# Tuning a minibinder against a phage protein

The surface this binder covers on its target, a phage protein, is made of loops, short helical stretches and the edge of a strand. It mixes exposed aromatic and aliphatic side chains with several arginines. The binder is an 82-residue minibinder, and each trial applies one or more mutations to the running best and compares the two. All structures and binding outcomes here are computed, and none has been measured.

Target sequence: MTNIVYRIQDADGRGPWKLGFSRHWVEDRDDHDLLIPWYREFGRVDQRAIVGMHIGCGCRTEEQLRRWFTPTEYARLVEFGYRAVQMEVGRILAESNIQCVFERVRPLRWDVEPFALYEIGVKGVTA

Starting binder sequence: LPKRVRLGKVDANVSREILERIAEKIYRRFGPVYPNGEFVVDIEQDKVDPDLLIVEVEVREGGEIVNIQTVVFFSEAEVLAD

Here is the predicted structure of the unmutated complex.
Amino acid sequence: MTNIVYRIQDADGRGPWKLGFSRHWVEDRDDHDLLIPWYREFGRVDQRAIVGMHIGCGCRTEEQLRRWFTPTEYARLVEFGYRAVQMEVGRILAESNIQCVFERVRPLRWDVEPFALYEIGVKGVTA
Amino acid sequence: LPKRVRLGKVDANVSREILERIAEKIYRRFGPVYPNGEFVVDIEQDKVDPDLLIVEVEVREGGEIVNIQTVVFFSEAEVLAD
């Protein structure tokens, strides 16, 4: 059975919630009460993971991913070298209506399909 | 600290003993899987629940990142436990 996950990651497959980094791209939004990290939502999910597998957090649908990232946040992340990707994963270790934690045999940077979560490049005015 | 483990960014109000125990536990867990690996460990204390210590392990082999994995400790007692 093939599971598909959507996430935003950099060229190394790392997500955008790195230590001290979120403040550079996250908007102040009053509709954002569901940006809780996976470890607060699911607890000890990392303990179910096999060391040597590649573990990540992402979304089961593009709609879920759009709930996490506004067009402005996405544009900022793209400027930092991030991109939206979809990927095949192995087990889903936990999932909810907003996110999932997954494990994968291949590194998160390999065999991913980039896509545009939002259209960027309002003509010629911004890069 | 174990010789193949380095601390990266640390945003946590914890003792040096806790940092060293985290590094030791990371080495015990990851070292056997990556016998030539070097591990850079970032540690963040959660802003909402200060008992949570979020550890991001960057596994390097030959200067390249080959894996990045998050490990969470749910208390300092868990860090100190054998």

In the starting model, the binder's Leu52, Ile54, Thr70 and Val72 gather around the target's helical Trp38 and Tyr39. The binder's first helix lies against target Val51, while its Lys9, Asp11 and Glu44 touch target Leu19. Binder Asp46, Glu58 and Glu78 form salt bridges with target Arg40, Arg14 and Arg44, respectively.

## Trial 1: E44F

E44F is predicted to be neutral. Binder Glu44, on the second strand, rests against target Leu19, and phenylalanine does the same. Elsewhere, binder Asp46 gains packing with target Arg40, and binder Val72 with the target's own Asp46. An aromatic ring might seem a better partner for leucine, but the carbon stem of glutamate apparently serves as well. The starting design remains the running best.

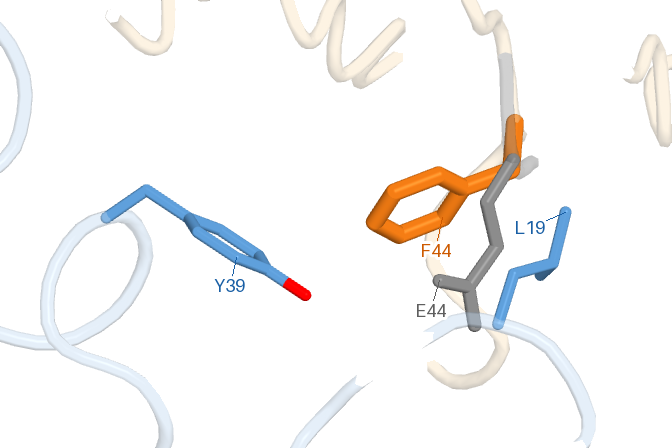
E44F near target Leu19 and Tyr39, with the old side chain in gray, the new one in orange and target residues in blue. Only one of the repeated predictions is pictured each time, with dashes for its possible hydrogen bonds; the text counts only contacts that most of the models share.

## Trial 2: D11E+L52I

The double mutant D11E+L52I outperforms the starting design in silico. Both positions lie in binder loops and keep their partners: residue 11 touches target Leu19, and residue 52 touches target Tyr39. Glutamate adds a methylene group without changing the charge, while isoleucine moves a branch closer to the backbone. Either could refine the fit, but neither is tested alone, so the credit belongs to the pair. Both are carried forward in the new running best.

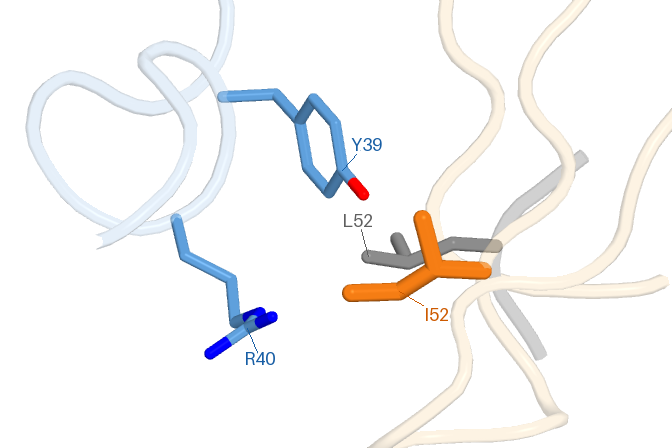
L52I beside target Tyr39 and Arg40.

## Trial 3: D46H

For D46H, the predicted effect is strongly negative. Binder Asp46 sits in a loop, where it hydrogen-bonds to target Tyr39, forms a salt bridge with target Arg40 and packs against both. With histidine, the binder can no longer be placed on the target with confidence. Histidine can form hydrogen bonds, but it is bulkier and lacks the negative charge, which probably makes it a poor match for this tyrosine and arginine. Asp46 stays.

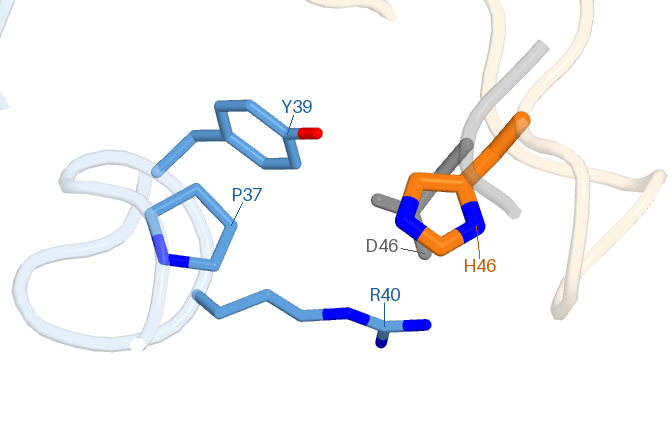
D46H with target Pro37, Tyr39 and Arg40.

## Trial 4: E78D

E78D is expected to leave affinity about the same. Glu78, in the binder's second helix, forms a salt bridge with target Arg44, and aspartate preserves it. In this design the shorter acid still reaches its partner, perhaps because arginine is long and flexible. With no advantage to the change, the running best keeps Glu78.

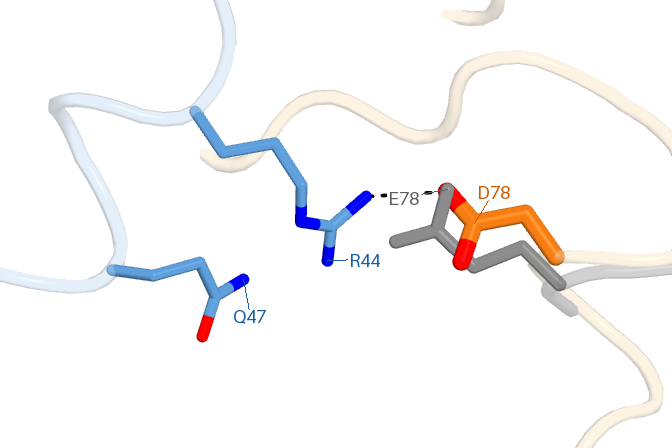
E78D next to target Arg44 and Gln47.

## Trial 5: F74T

The F74T variant is expected to be a weaker binder. Phe74, in the loop after the binder's fifth strand, lies across target Tyr39, Gly43 and Arg44. Threonine reaches only Arg44, and although binder Glu78 now also packs against that arginine, this does not make up the loss. Glycine has no side chain and leaves room for a flat ring to approach the backbone, a space that a small, branched residue probably fills poorly. The mutation is dropped.

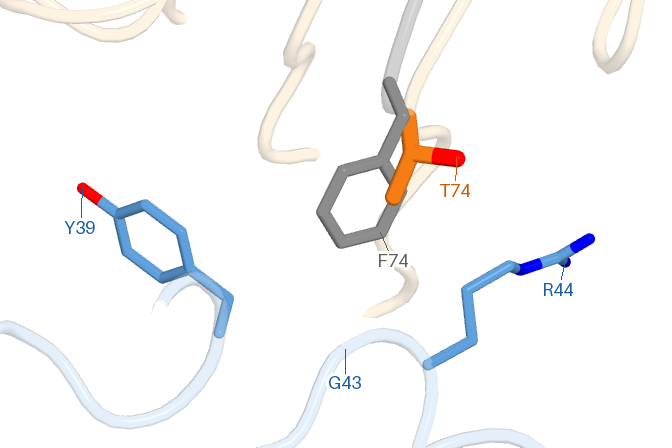
F74T with target Tyr39, Gly43 and Arg44.

## Trial 6: F74W

F74W is predicted to be beneficial. Tryptophan meets the same target residues as phenylalanine, Tyr39, Gly43 and Arg44, but presents a broader aromatic face. Contacts also appear farther away: binder Tyr34 packs against target Val51, and binder Asn67 and Gln69 hydrogen-bond to the target backbone at Val51 and Ile50, respectively. The gain may come from the larger ring, from a small change in how the binder sits, or from both. Trp74 joins Glu11 and Ile52 in the running best.

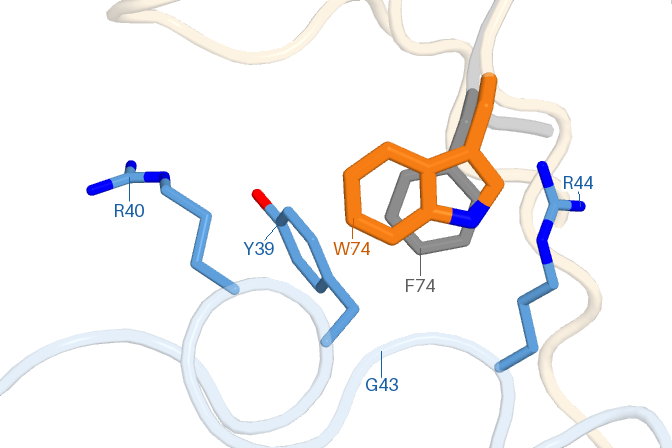
F74W among target Tyr39, Arg40, Gly43 and Arg44.

## Trial 7: I43L

I43L makes no appreciable difference in silico. Binder Ile43, on the second strand, only grazes target Leu19, and leucine is just as distant. Exchanging two hydrophobic residues of equal size at the margin of the interface changes little of what the target encounters. Ile43 is retained.

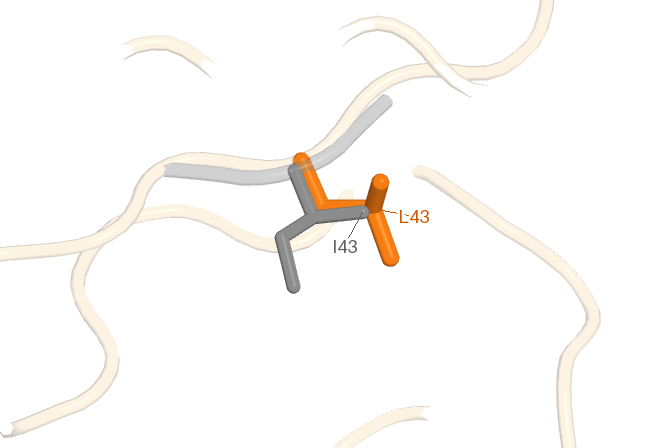
I43L, with no target residue close enough to be drawn.

## Trial 8: Q69P

Q69P is expected to enhance affinity. Gln69, in a binder loop, hydrogen-bonds to the target backbone at Ile50, Val51 and Met53, and packs against target Val51 and Ile55. Proline has no lasting contact with the target. Other interactions disappear too: the hydrogen bond from binder Arg29 to the backbone of target Ala49, the packing of binder Tyr34 on target Val51, and the salt bridge between binder Glu56 and target Arg14.

The contacts therefore do not explain the improvement. One possibility is that proline, whose ring restricts the backbone, holds the loop in a shape that suits the rest of the interface. Pro69 is carried forward in the new running best.

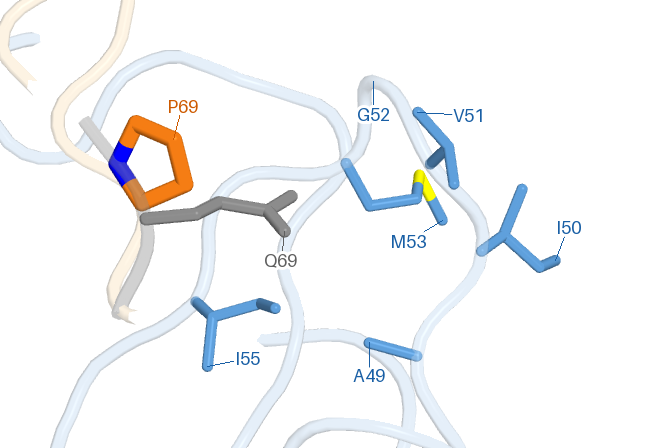
Q69P near target Ala49, Ile50, Val51, Gly52, Met53 and Ile55.

## Trial 9: W74H+E78D

Together, W74H+E78D are predicted to be neutral. Binder His74 keeps the contact with target Gly43 but gives up those that tryptophan makes with target Tyr39 and Arg44. Binder Asp78 maintains the salt bridge to Arg44. Histidine is still a flat ring, which may be why the variant holds up despite covering less surface, although the two mutations could also be compensating for each other. Neither is adopted.

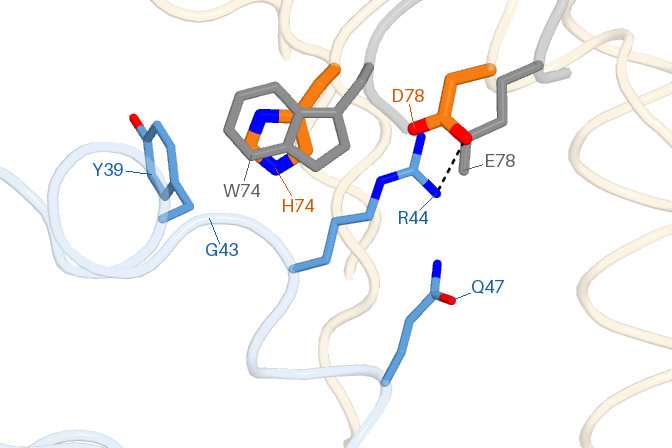
W74H+E78D with target Tyr39, Gly43, Arg44 and Gln47.

## Trial 10: E11S+E78K

The combination E11S+E78K underperforms by a wide margin in silico. In the running best, binder Glu11 touches target Leu19 and binder Glu78 pairs with target Arg44, whereas the variant yields no reliable model of the complex. Lysine would put a positive charge next to the arginine, and serine offers leucine little to pack against. Charge repulsion is a plausible cause, but the two effects cannot be separated here. Both glutamates remain.

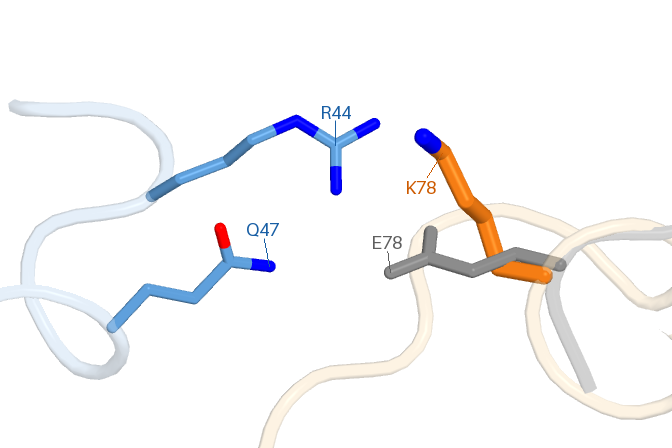
E78K near target Arg44 and Gln47, with the variant laid onto the earlier design's pose.

## Trial 11: E78D

Applied alone to the current running best, E78D is predicted to be strongly deleterious. Binder Glu78 forms its salt bridge with target Arg44, but with aspartate the binding arrangement as a whole becomes uncertain.

The same mutation is neutral in trial 4, before Trp74 and Pro69 are present, and in trial 9, alongside His74. The shorter acid may be harder to accommodate when tryptophan also rests on Arg44, though the contacts do not establish this, and variability in the prediction may contribute. A conservative substitution evidently needs checking again when its surroundings change. Glu78 is kept.

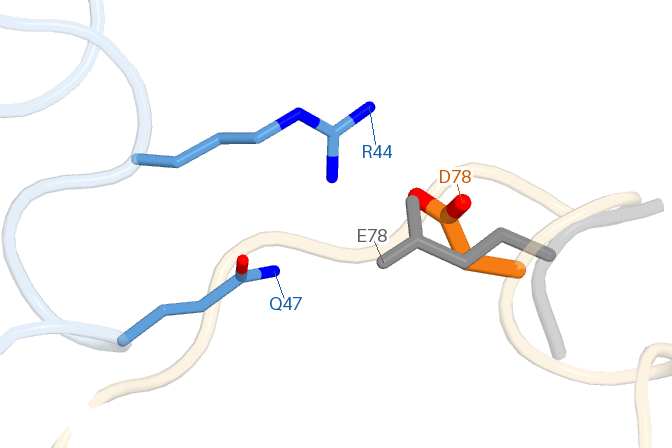
E78D near target Arg44 and Gln47, with the variant superimposed on the earlier design's pose.

## Trial 12: R4G

The predicted effect of R4G is negligible. Binder Arg4 lies in the loop near the N-terminus and has no persistent contact with the target, and neither does glycine. Removing even a large, charged side chain can matter little when it is not part of the interface. The running best is unchanged.

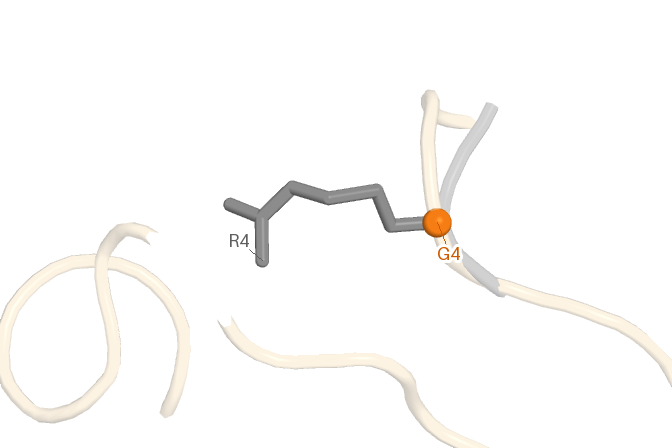
R4G, with no target residue near enough to be shown.

## Trial 13: I52V

I52V is expected to reduce affinity sharply. Binder Ile52 packs against target Tyr39, and the valine variant has no dependable docked position. Valine shares the branching of isoleucine but is one carbon shorter. Since both leucine and isoleucine support the modelled interface, this position seems to need their length to reach the tyrosine ring or to support neighboring binder residues. Ile52 stays.

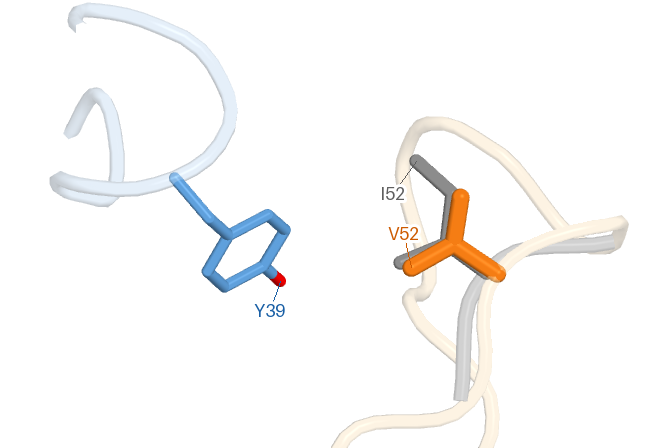
I52V beside target Tyr39, with the variant placed on the earlier design's pose.

## Trial 14: G31S

G31S performs about as well as the running best in silico. Position 31 lies in the binder's first helix, next to Phe30, which touches target Val51. Neither glycine nor serine at 31 engages the target consistently, so the added hydroxyl appears to have no partner there. Gly31 is retained.

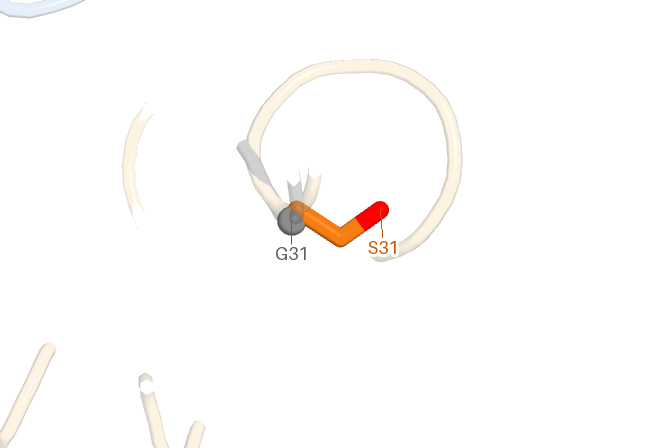
G31S, with no target residue within drawing range.

## Trial 15: D46I+E78Q

The D46I+E78Q variant is expected to be a much weaker binder. Binder Asp46 normally engages target Tyr39 and Arg40, and binder Glu78 engages target Arg44. With both replaced, the prediction finds no convincing complex. Isoleucine can supply neither the hydrogen bond nor the charge of aspartate, and glutamine keeps the shape of glutamate but cannot form a salt bridge. The outcome agrees with the sensitivity of position 46 in trial 3, but it does not show what E78Q would do alone. Neither is carried forward.

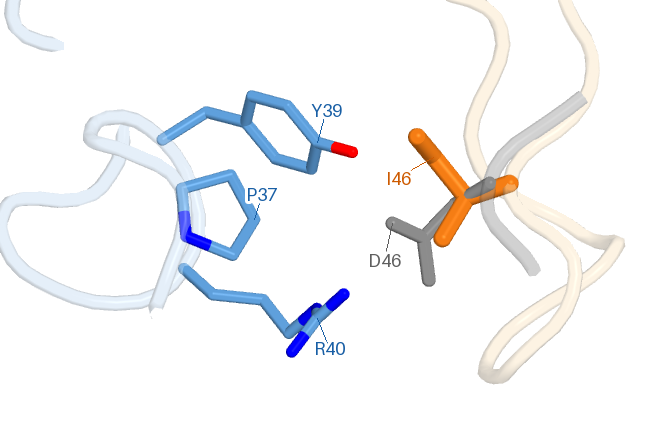
D46I with target Pro37, Tyr39 and Arg40, with the variant laid onto the earlier design's pose.

## Trial 16: F30V+E58W

For F30V+E58W, the predicted effect is large and negative. Phe30, in the binder's first helix, packs against target Val51, while Glu58, on its third strand, forms a salt bridge with target Arg14. The double mutant cannot be positioned confidently on the target. Valine shrinks a hydrophobic contact and is less suited to a helix, and tryptophan replaces a complementary charge with bulk. Either or both could be responsible, and the running best keeps Phe30 and Glu58.

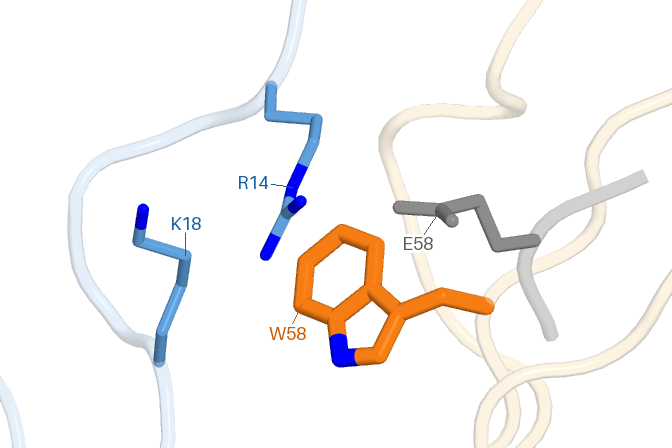
E58W near target Arg14 and Lys18.

## Trial 17: V40I

V40I underperforms severely in silico. Binder Val40, on the second strand, makes no sustained contact with the target, yet the isoleucine variant has no trustworthy binding mode. Interface contacts offer no explanation. The extra carbon might disturb the binder's internal packing and shift the strands that face the target, but this is conjecture. Val40 is kept.

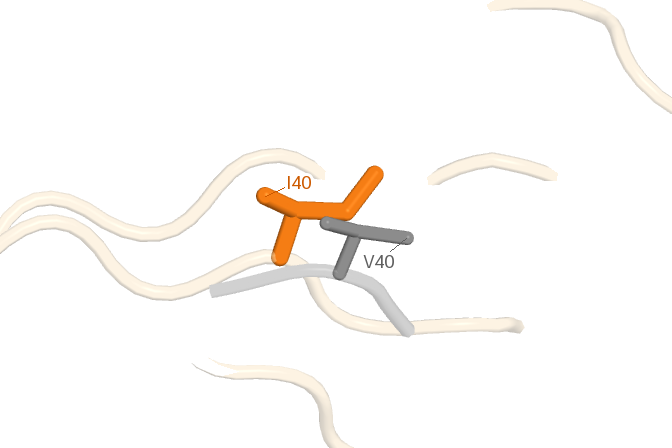
V40I, with no target residue close enough to appear.

## The final design

The best design overall is the one from trial 8, carrying D11E+L52I+Q69P+F74W. It is expected to be a much stronger binder than the starting design, and its interface is predicted with confidence.

Final binder sequence: LPKRVRLGKVEANVSREILERIAEKIYRRFGPVYPNGEFVVDIEQDKVDPDILIVEVEVREGGEIVNIPTVVFWSEAEVLAD

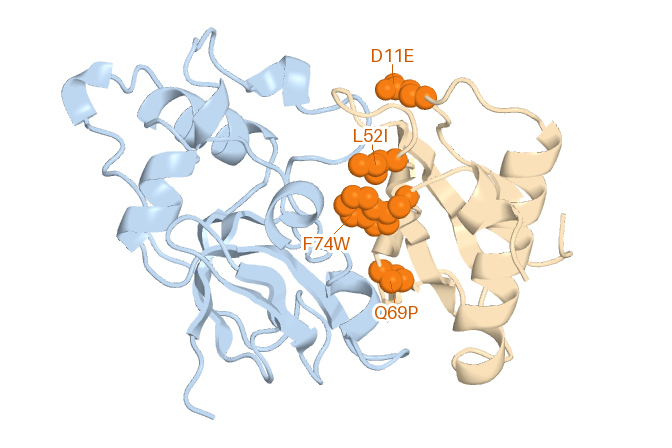
The final complex, with the target in pale blue, the binder in pale orange and the side chains that differ from the start as orange spheres.

## What this target wants from a binder

The predictions favor close hydrophobic packing around target Trp38 and Tyr39, supplied by binder Ile52, Ile54, Thr70, Val72 and Trp74. Position 52 does well with a side chain the size of isoleucine or leucine. Position 74 favors a flat ring over target Gly43, with tryptophan ahead of phenylalanine and histidine tolerated in combination with Asp78. At position 69, proline is preferred even though it gives up hydrogen bonds.

The modelled interface also matches target arginines with acids. Binder Asp46, which pairs with target Arg40 and hydrogen-bonds to target Tyr39, is the clearest one to preserve. Binder Glu78 is the safer choice opposite target Arg44, since aspartate there depends on context. Binder Glu58 and Glu64 pair with target Arg14 and Arg109, and binder Phe30 and Glu11 touch target Val51 and Leu19, although none of these is tested in isolation.

The predictions argue against replacing the acids at binder positions 46 and 78, shrinking position 52 to valine or 74 to threonine, and enlarging Val40 to isoleucine. The substitutions tried at binder positions 4, 31, 43 and 44 are tolerated, but bring no predicted gain.